The starting design is a nanobody that sits against an HTH MarR-type domain-containing protein from Nocardiaceae, using its framework face as well as its CDRs. All structures and binding outcomes here are computed, not measured.

Target sequence: MDAIDQARRQWGQRFPRLDTTPLDVFGRVRRISAVLQALSDNVLASYGITRADFDILSVLGRFGRAMTPTEIAVETVTSAPGTTKRIRRLVDAGLVRREPNPQDGRGSLISITAAAEVLLEPVLEAISELENAYLQRLPDSAVAELSTHLAALLGCLDDADRTECEGRRPAV

Starting nanobody: QVQLQESGGGLVQPGGSLRLSCAASGSVSSILQSGWYRQPPGKQREWVATIPINGKTLYADSVKGRFAISRDNAKNTVYLQMNDLKPEDTAVYYCNALLKDGASWGQGTQVTVSS

The two are predicted to dock like this:
């Protein structure tokens, strides 16, 4: 019996006709996300980097190539001005390198430095260990099923023009 | 605002040792990481070592096993112990501090390794 079960009972008492069944999924998704982010932010802080730093460094590290600030902003789901400010800070700190873009004379290409590459590995390992400690409380088959269903929901949410997730509803 | 001042550079023979110091003043509680960089003659500045808040030190491959970064929080000072020095370690050494909104850099201290 968790906080979501309690919230559904409380709302059911206050508003008996309210359908609270979506809280079973999305209430728990929101709570899990918030708790895991807070825990992983502590890991990041112990290495002296912010979530914003980590998001940029992680994208550059994963793609393994130089990227434009626009590409970085898209991949981190952030605004272009916010991304530019964060990149400037990371350049000043020696964690990323900025070079002129040969394909666009006004633009720049951003890449990760050796300092940041060496920093990222222990950070990623610490986050993976944290997350695995919680996943290990579930059977492997349950993790696989959860992953499949979350991927299906995410696919629906990422494609606002698709109607396949809405489907036809049976008559009331 | 954080100000950094390096000291401890000098002339040393190959195989020798030096300890560099980086004293911090100002808003020192805002420091998230400290590190050392070096600029060899005619080359670009290169990363040497980093010490984050958690103390888990990180090193460039070229100095691993020979150099040790450490921190004394009571003195707001970061050190670089350099052992088994080689001619290629000749450079101006700079300390830096990563802050929430940017970085602060010292003015540098010269290390010369010459026979």
């Amino acid at each position: 019996m968790d906080a979501i079960d309690q919230a559904r009972r409380q709302w059911g008492q206050r508003f008996p006709r309210l359908d609270t069944t979506p809280l079973d999924v999305f209430g728990r998704v929101r709570r899990i996300s918030a708790v895991l982010q807070a825990l992983s932010d502590n890991v990041l802080a112990s290495y002296g980097i912010t979530r914003a730093d980590f998001d940029i460094l992680s994208v550059l590290g994963r793609f393994g190539r130089a990227m434009t600030p626009t590409e970085i902003a898209v991949e981190t789901v952030t605004s272009a001005p916010g991304t530019t400010k964060r990149i400037r800070r990371l350049v000043d700190a020696g964690l990323v390198r900025r070079e002129p873009n040969p394909q666009d004379g006004r633009g720049s290409l951003i890449s990760i430095t050796a300092a940041a590459e060496v920093l990222l590995e222990p950070v990623l390992e610490a986050i993976s260990e944290l997350e695995n400690a919680y996943l290990q409380r579930l059977p492997d088959s349950a993790v696989a099923e959860l992953s499949t269903h979350l991927a299906a929901l995410l696919g629906c949410l990422d494609d606002a023009d698709r109607t396949e997730c809405e489907g036809r509803r049976p008559a009331v | 605002q954080v100000q950094l001042q390096e000291s401890g550079g000098g002339l040393v023979q190959p195989g020798g040792s030096l300890r560099l110091s980086c004293a911090a003043s100002g808003s020192v509680s805002s420091i998230l990481q400290s590190g050392w960089y070096r600029q060899p003659p005619g080359k670009q500045r290169e990363w040497v070592a980093t010490i984050p808040i958690n103390g888990k030190t990180l090193y460039a491959d070229s100095v691993k096993g020979r150099f040790a970064i450490s921190r004394d929080n009571a003195k707001n000072t970061v050190y670089l112990q350099m052992n088994d020095l080689k001619p290629e370690d000749t450079a101006v050494y700079y300390c830096n501090a990563l802050l929430k909104d940017g970085a602060s850099w010292g003015q540098g201290t010269q290390v010369t390794v010459s026979s």

Numbering runs sequentially along each chain, without an antibody scheme. In CDR1, L32 and Q33 lie against target G48, and Q33 hydrogen-bonds to the backbone of target Y47. CDR2 rests P52 and K56 on that tyrosine, while N54 hydrogen-bonds to target S46. Binder W47 and L58 cover the target helix bearing A114, A115, V118 and L119. Binder L98 and A103 meet another helix at target D92 and A93, whose backbone takes hydrogen bonds from framework W105 and Y37. Each variant edits the parent, meaning the best nanobody so far.

Q33->K hurts predicted binding badly. The glutamine bonds to the backbone of target Y47, whereas the lysine variant cannot be placed reliably on the target. Plausibly a charge is unwelcome so near target I49, L95 and L119.

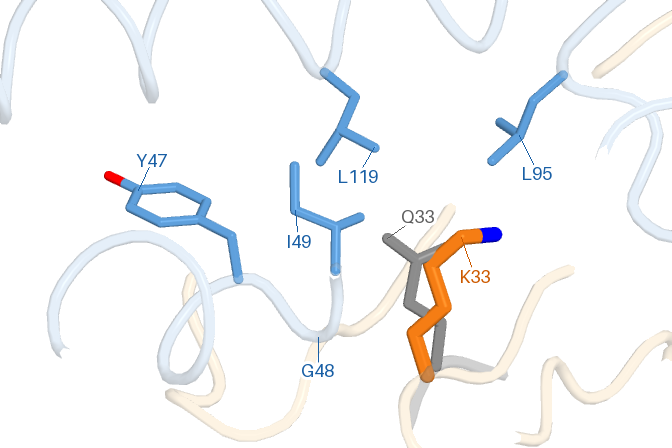
Q33->K near target Y47, G48 and L95, with the old side chain gray, the new one orange and target residues blue. Throughout, dashed lines are the polar contacts of just the one model drawn; only those that persist from model to model count as bonds in the text.

Given L98->S, expected binding is essentially unaltered, and the parent stays. Serine scarcely reaches target A93, where leucine rested. Binder A103 also leaves that alanine, and binder W105 loses its bond to target D92. The contacts do not explain why these losses cost so little.

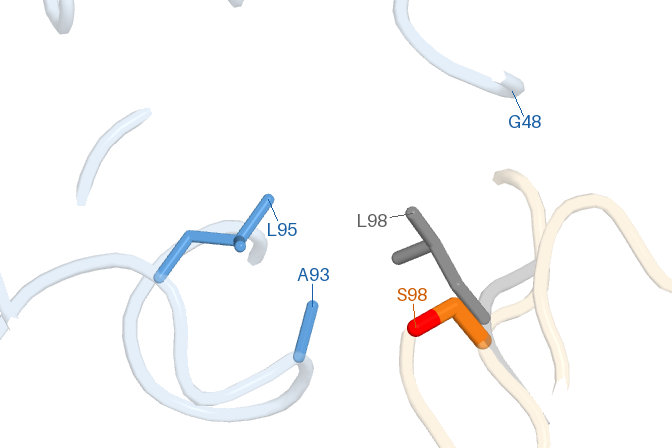
L98->S beside target G48, A93 and L95.

For modelled binding, L98->M is beneficial, and this variant becomes the parent. Methionine keeps the contact with target A93 and extends to L95 in the adjoining loop. Its flexible, unbranched chain probably reaches nonpolar surface that leucine cannot.

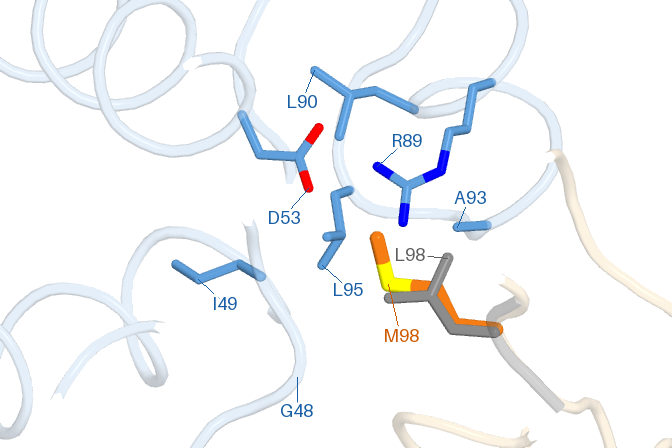
L98->M among target I49, R89, A93 and L95.

The predicted affinity of L32->Q/K56->I/L58->Y comes out behind the parent's. Q32 still lies on target G48, and Y58 adds target P122 to V118 and L119. However, I56 largely lets go of target Y47, and binder N54 loses its bond to the target S46 side chain. The cost cannot be assigned to any one edit.

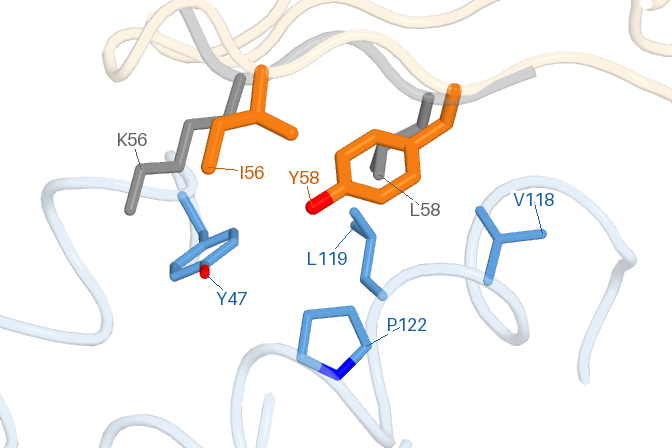
L58->Y and K56->I with target Y47, V118, L119 and P122.

The P52->L variant is computed to be a much weaker binder than the parent. Proline sits against target Y47, and with leucine no dependable complex emerges. I suspect the compact ring both fits the tyrosine and holds CDR2 in shape.

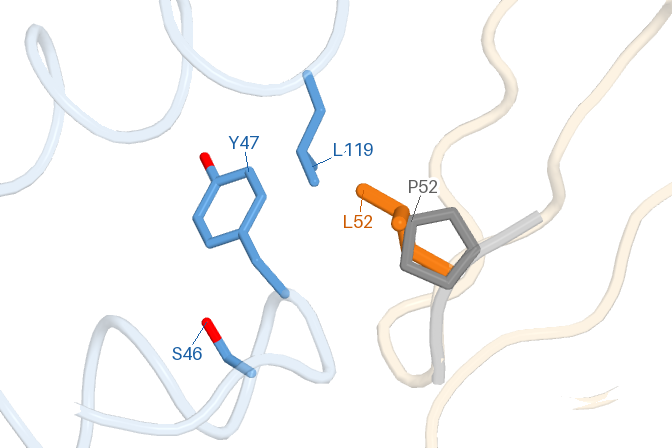
P52->L near target S46, Y47 and L119.

Y59->D neither helps nor hurts predicted binding and is not kept. Tyrosine and aspartate both merely graze target V118, so this position seems peripheral enough to accept a charge.

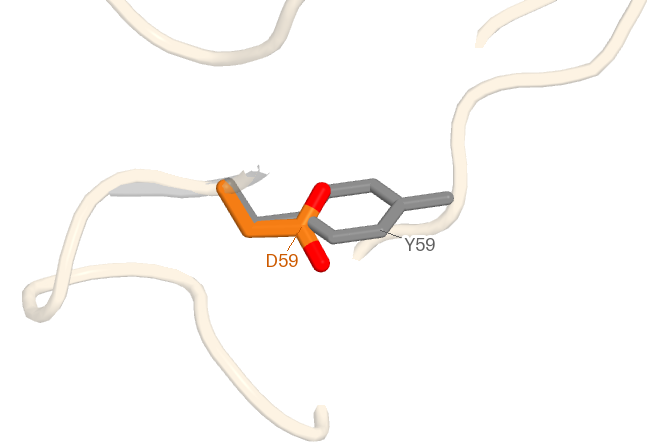
Y59->D, with no target residue close enough to draw.

With Q33->S/N54->W/D101->E, expected binding is greatly diminished, and no convincing placement is found. The edits remove side chains that hydrogen-bond to target Y47 and S46, whereas binder D101 only brushes target R89. That makes positions 33 and 54 the likelier causes, though neither is isolated.

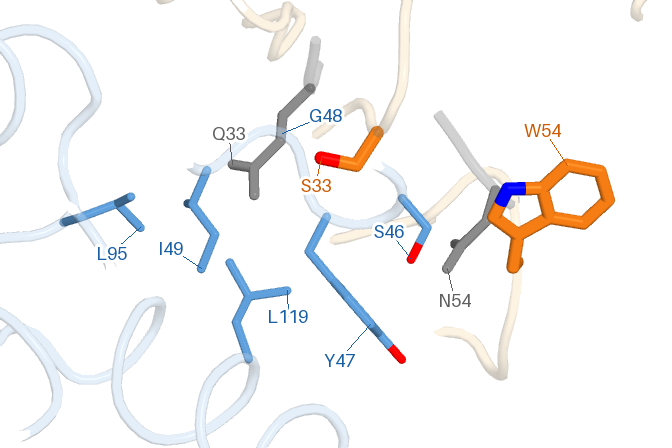
N54->W and Q33->S around target S46, Y47 and G48.

A103->Y is very harmful to modelled binding. The alanine methyl nestles against target D92 and A93, and the tyrosine variant has no well-defined binding mode. CDR3 probably passes too close to this helix to admit a ring.

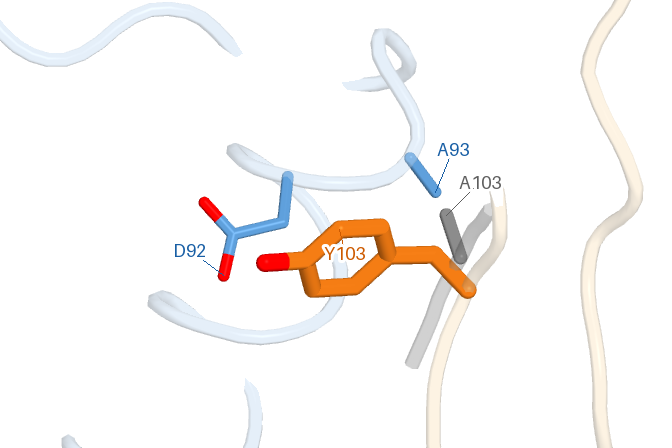
A103->Y facing target D92 and A93.

In computed affinity, P52->F/L58->D/D101->L falls far behind the parent. Its placement is uncertain, but it gives up the proline on target Y47 and would put a carboxylate where leucine covers target V118 and L119. Either could be costly, while D101 has little contact to lose.

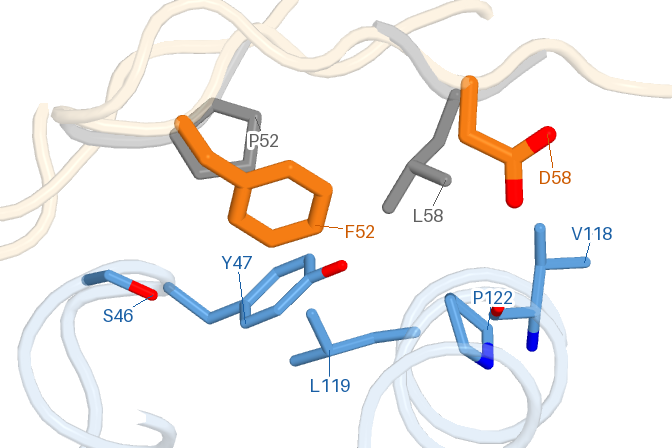
L58->D and P52->F laid onto the parent's pose, with target Y47, V118 and L119.

The L32->S/Q33->L/N96->W variant is predicted to bind far more weakly than the parent. S32 gains a hydrogen bond to the backbone of target G48, and binder Y37 picks up target G94. But L33 gives up the bond to target Y47 and only skims that stretch, while W96, like the asparagine, hardly meets target A93. A lost bond and unproductive bulk may outweigh the gains, though the edits cannot be separated.

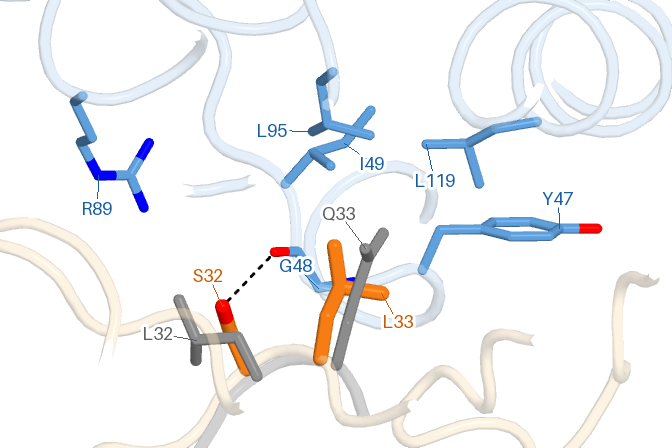
Q33->L and L32->S near target Y47, G48 and I49.

A103->W severely hurts computed binding. Alanine's close fit on target D92 and A93 gives way to a complex that cannot be modelled with confidence. Together with the tyrosine result, this suggests a size limit.

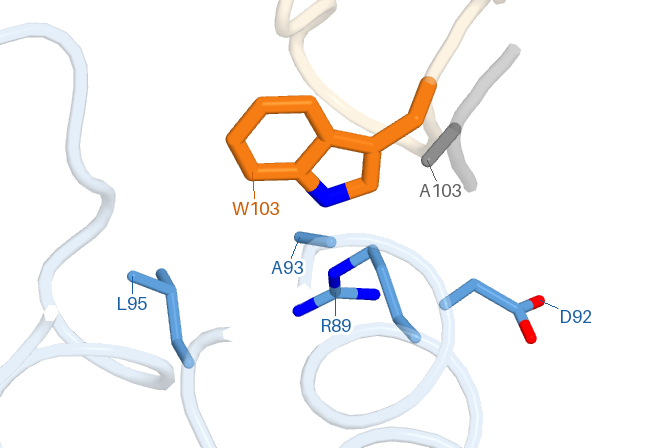
A103->W with target R89, D92, A93 and L95.

Given A103->G, expected binding is diminished, though less than with the aromatics. Glycine loses target A93 and only grazes D92. The methyl thus appears to fill a small space usefully, and glycine may also loosen the backbone.

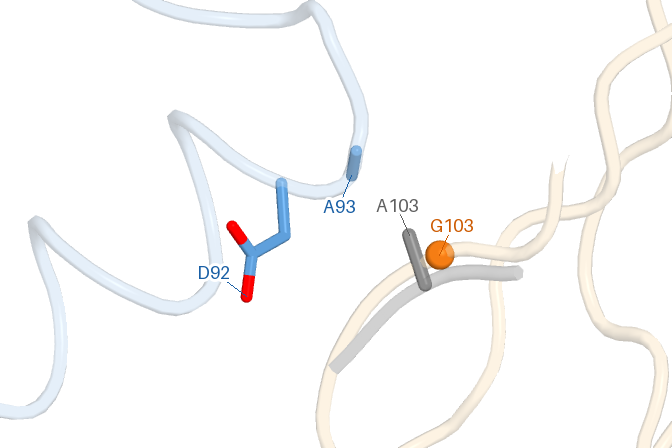
A103->G beside target D92 and A93.

For predicted binding, Q33->Y/S34->T/K100->R is strongly harmful. Y33 trades the bond to target Y47 for contact with target L95, while binder M98 shifts from L95 to target R89. The backbone of R100 bonds to that same arginine, and T34 makes no lasting contact. The tyrosine may be displacing methionine from a useful seat.

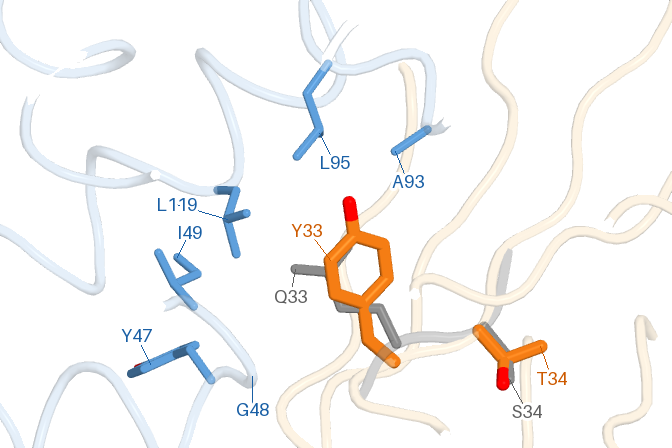
Q33->Y and S34->T near target Y47, A93 and L95.

The modelled affinity of S34->T alone comes out about even with the parent, which is retained. Neither side chain engages the target steadily, so the preceding loss more likely involves Q33->Y, K100->R or both.

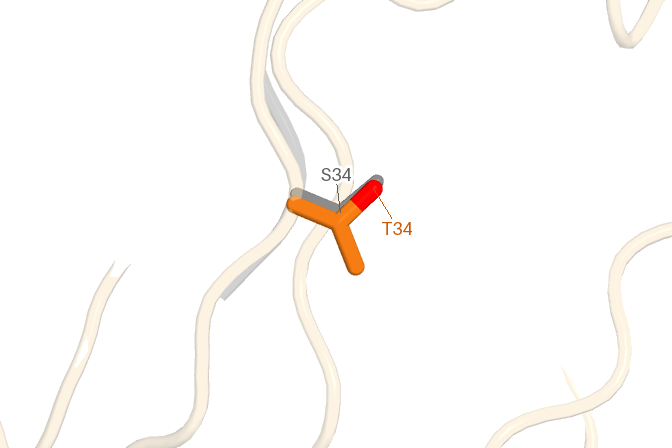
S34->T, with no target residue near enough to show.

The Q33->R/P52->W/M98->I variant is expected to be a far weaker binder, and it settles into no trustworthy pose. It alters residues that hold target Y47, A93 and L95 all at once. Charge at 33 and bulk at 52 echo earlier losses, but individual effects are unresolved.

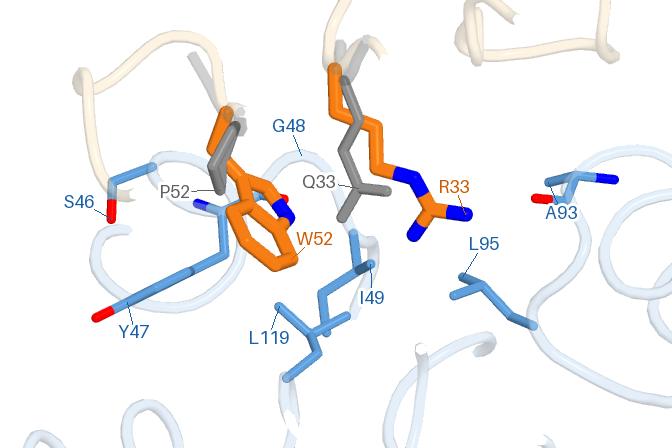
Q33->R and P52->W laid onto the parent's pose, with target S46, Y47 and L95.

I53->F hurts predicted binding. Isoleucine leans on target S46, whereas phenylalanine only brushes target A45 and S46. The flat ring apparently fits this helix end less well than a branched aliphatic chain.

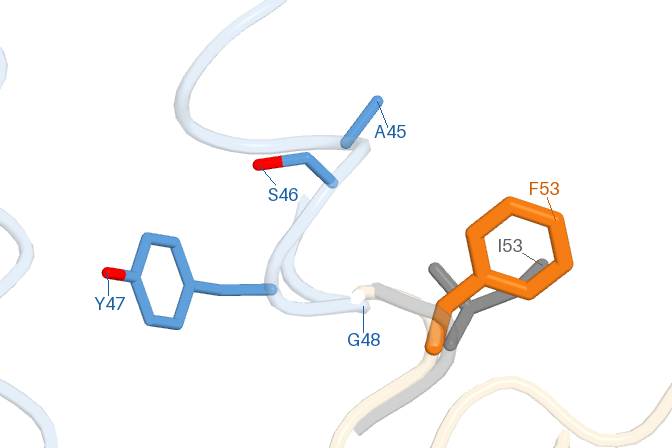
I53->F beside target A45, S46 and Y47.

Given Q33->L/K56->I/L58->Y, expected binding is improved, and all three edits are kept. L33 exchanges the bond to target Y47 for nonpolar contact with target L95 and L119. Y58 spans target V118, L119 and P122, and binder N96 now bonds to the backbone of target D92 and rests on A93. In return, I56 hardly reaches target Y47, binder N54 loses its bond to the target S46 side chain, and binder M98 leaves target L95.

Context evidently matters. K56->I/L58->Y fares worse than the parent alongside L32->Q, and Q33->L fares far worse alongside L32->S/N96->W. Keeping L32 and N96 may let the new side chains seat properly, but no variant isolates that.

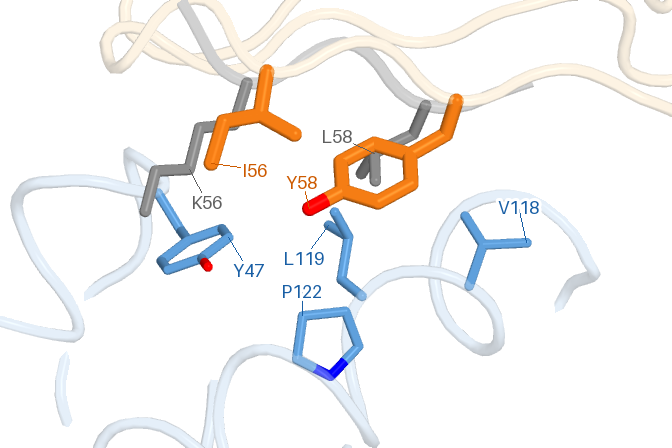
L58->Y and K56->I against target Y47, V118, L119 and P122.

The best design overall carries Q33->L/K56->I/L58->Y/L98->M. It is predicted to bind far better than the start, with moderate confidence in its modelled interface.

Final nanobody: QVQLQESGGGLVQPGGSLRLSCAASGSVSSILLSGWYRQPPGKQREWVATIPINGITYYADSVKGRFAISRDNAKNTVYLQMNDLKPEDTAVYYCNAMLKDGASWGQGTQVTVSS

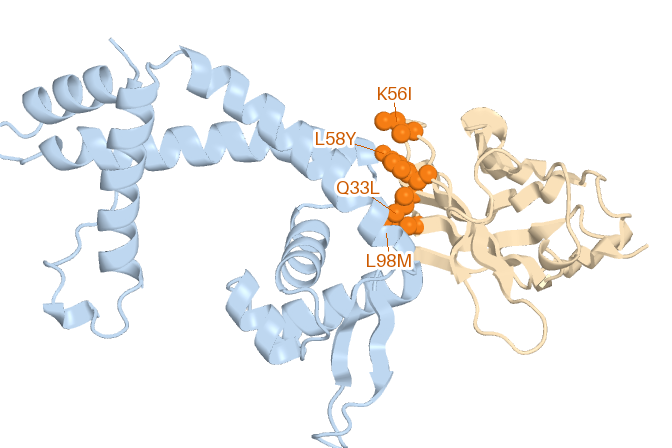
The whole final complex, with the target pale blue, the binder pale orange and side chains that differ from the start as orange spheres.

The predictions favor a binder that covers this target's nonpolar patch and hydrogen-bonds to the backbone at neighboring helix ends. Aromatic binder residues Y37, W47 and Y58 cover the target helix from A114 to P122. Binder L33, in the company of I56 and Y58, bridges target L95 and L119, while binder L32 lies on target G48. At target S46 and Y47, the preferred CDR2 has compact P52, branched I53 and hydrogen-bonding N54. At target D92 and A93, binder N96 and W105 supply hydrogen bonds, with flexible methionine at 98 and small alanine at 103 providing the packing.

The predictions disfavor lysine at binder position 33, larger replacements for P52, phenylalanine at 53, and either aromatics or glycine at 103. An acid at 58 and tryptophan at 54 are also suspect, though seen only in combinations. Positions 34 and 59 tolerate the edits tried. Interface edits are best judged together, since the same side chain can appear in both a predicted loss and a predicted gain.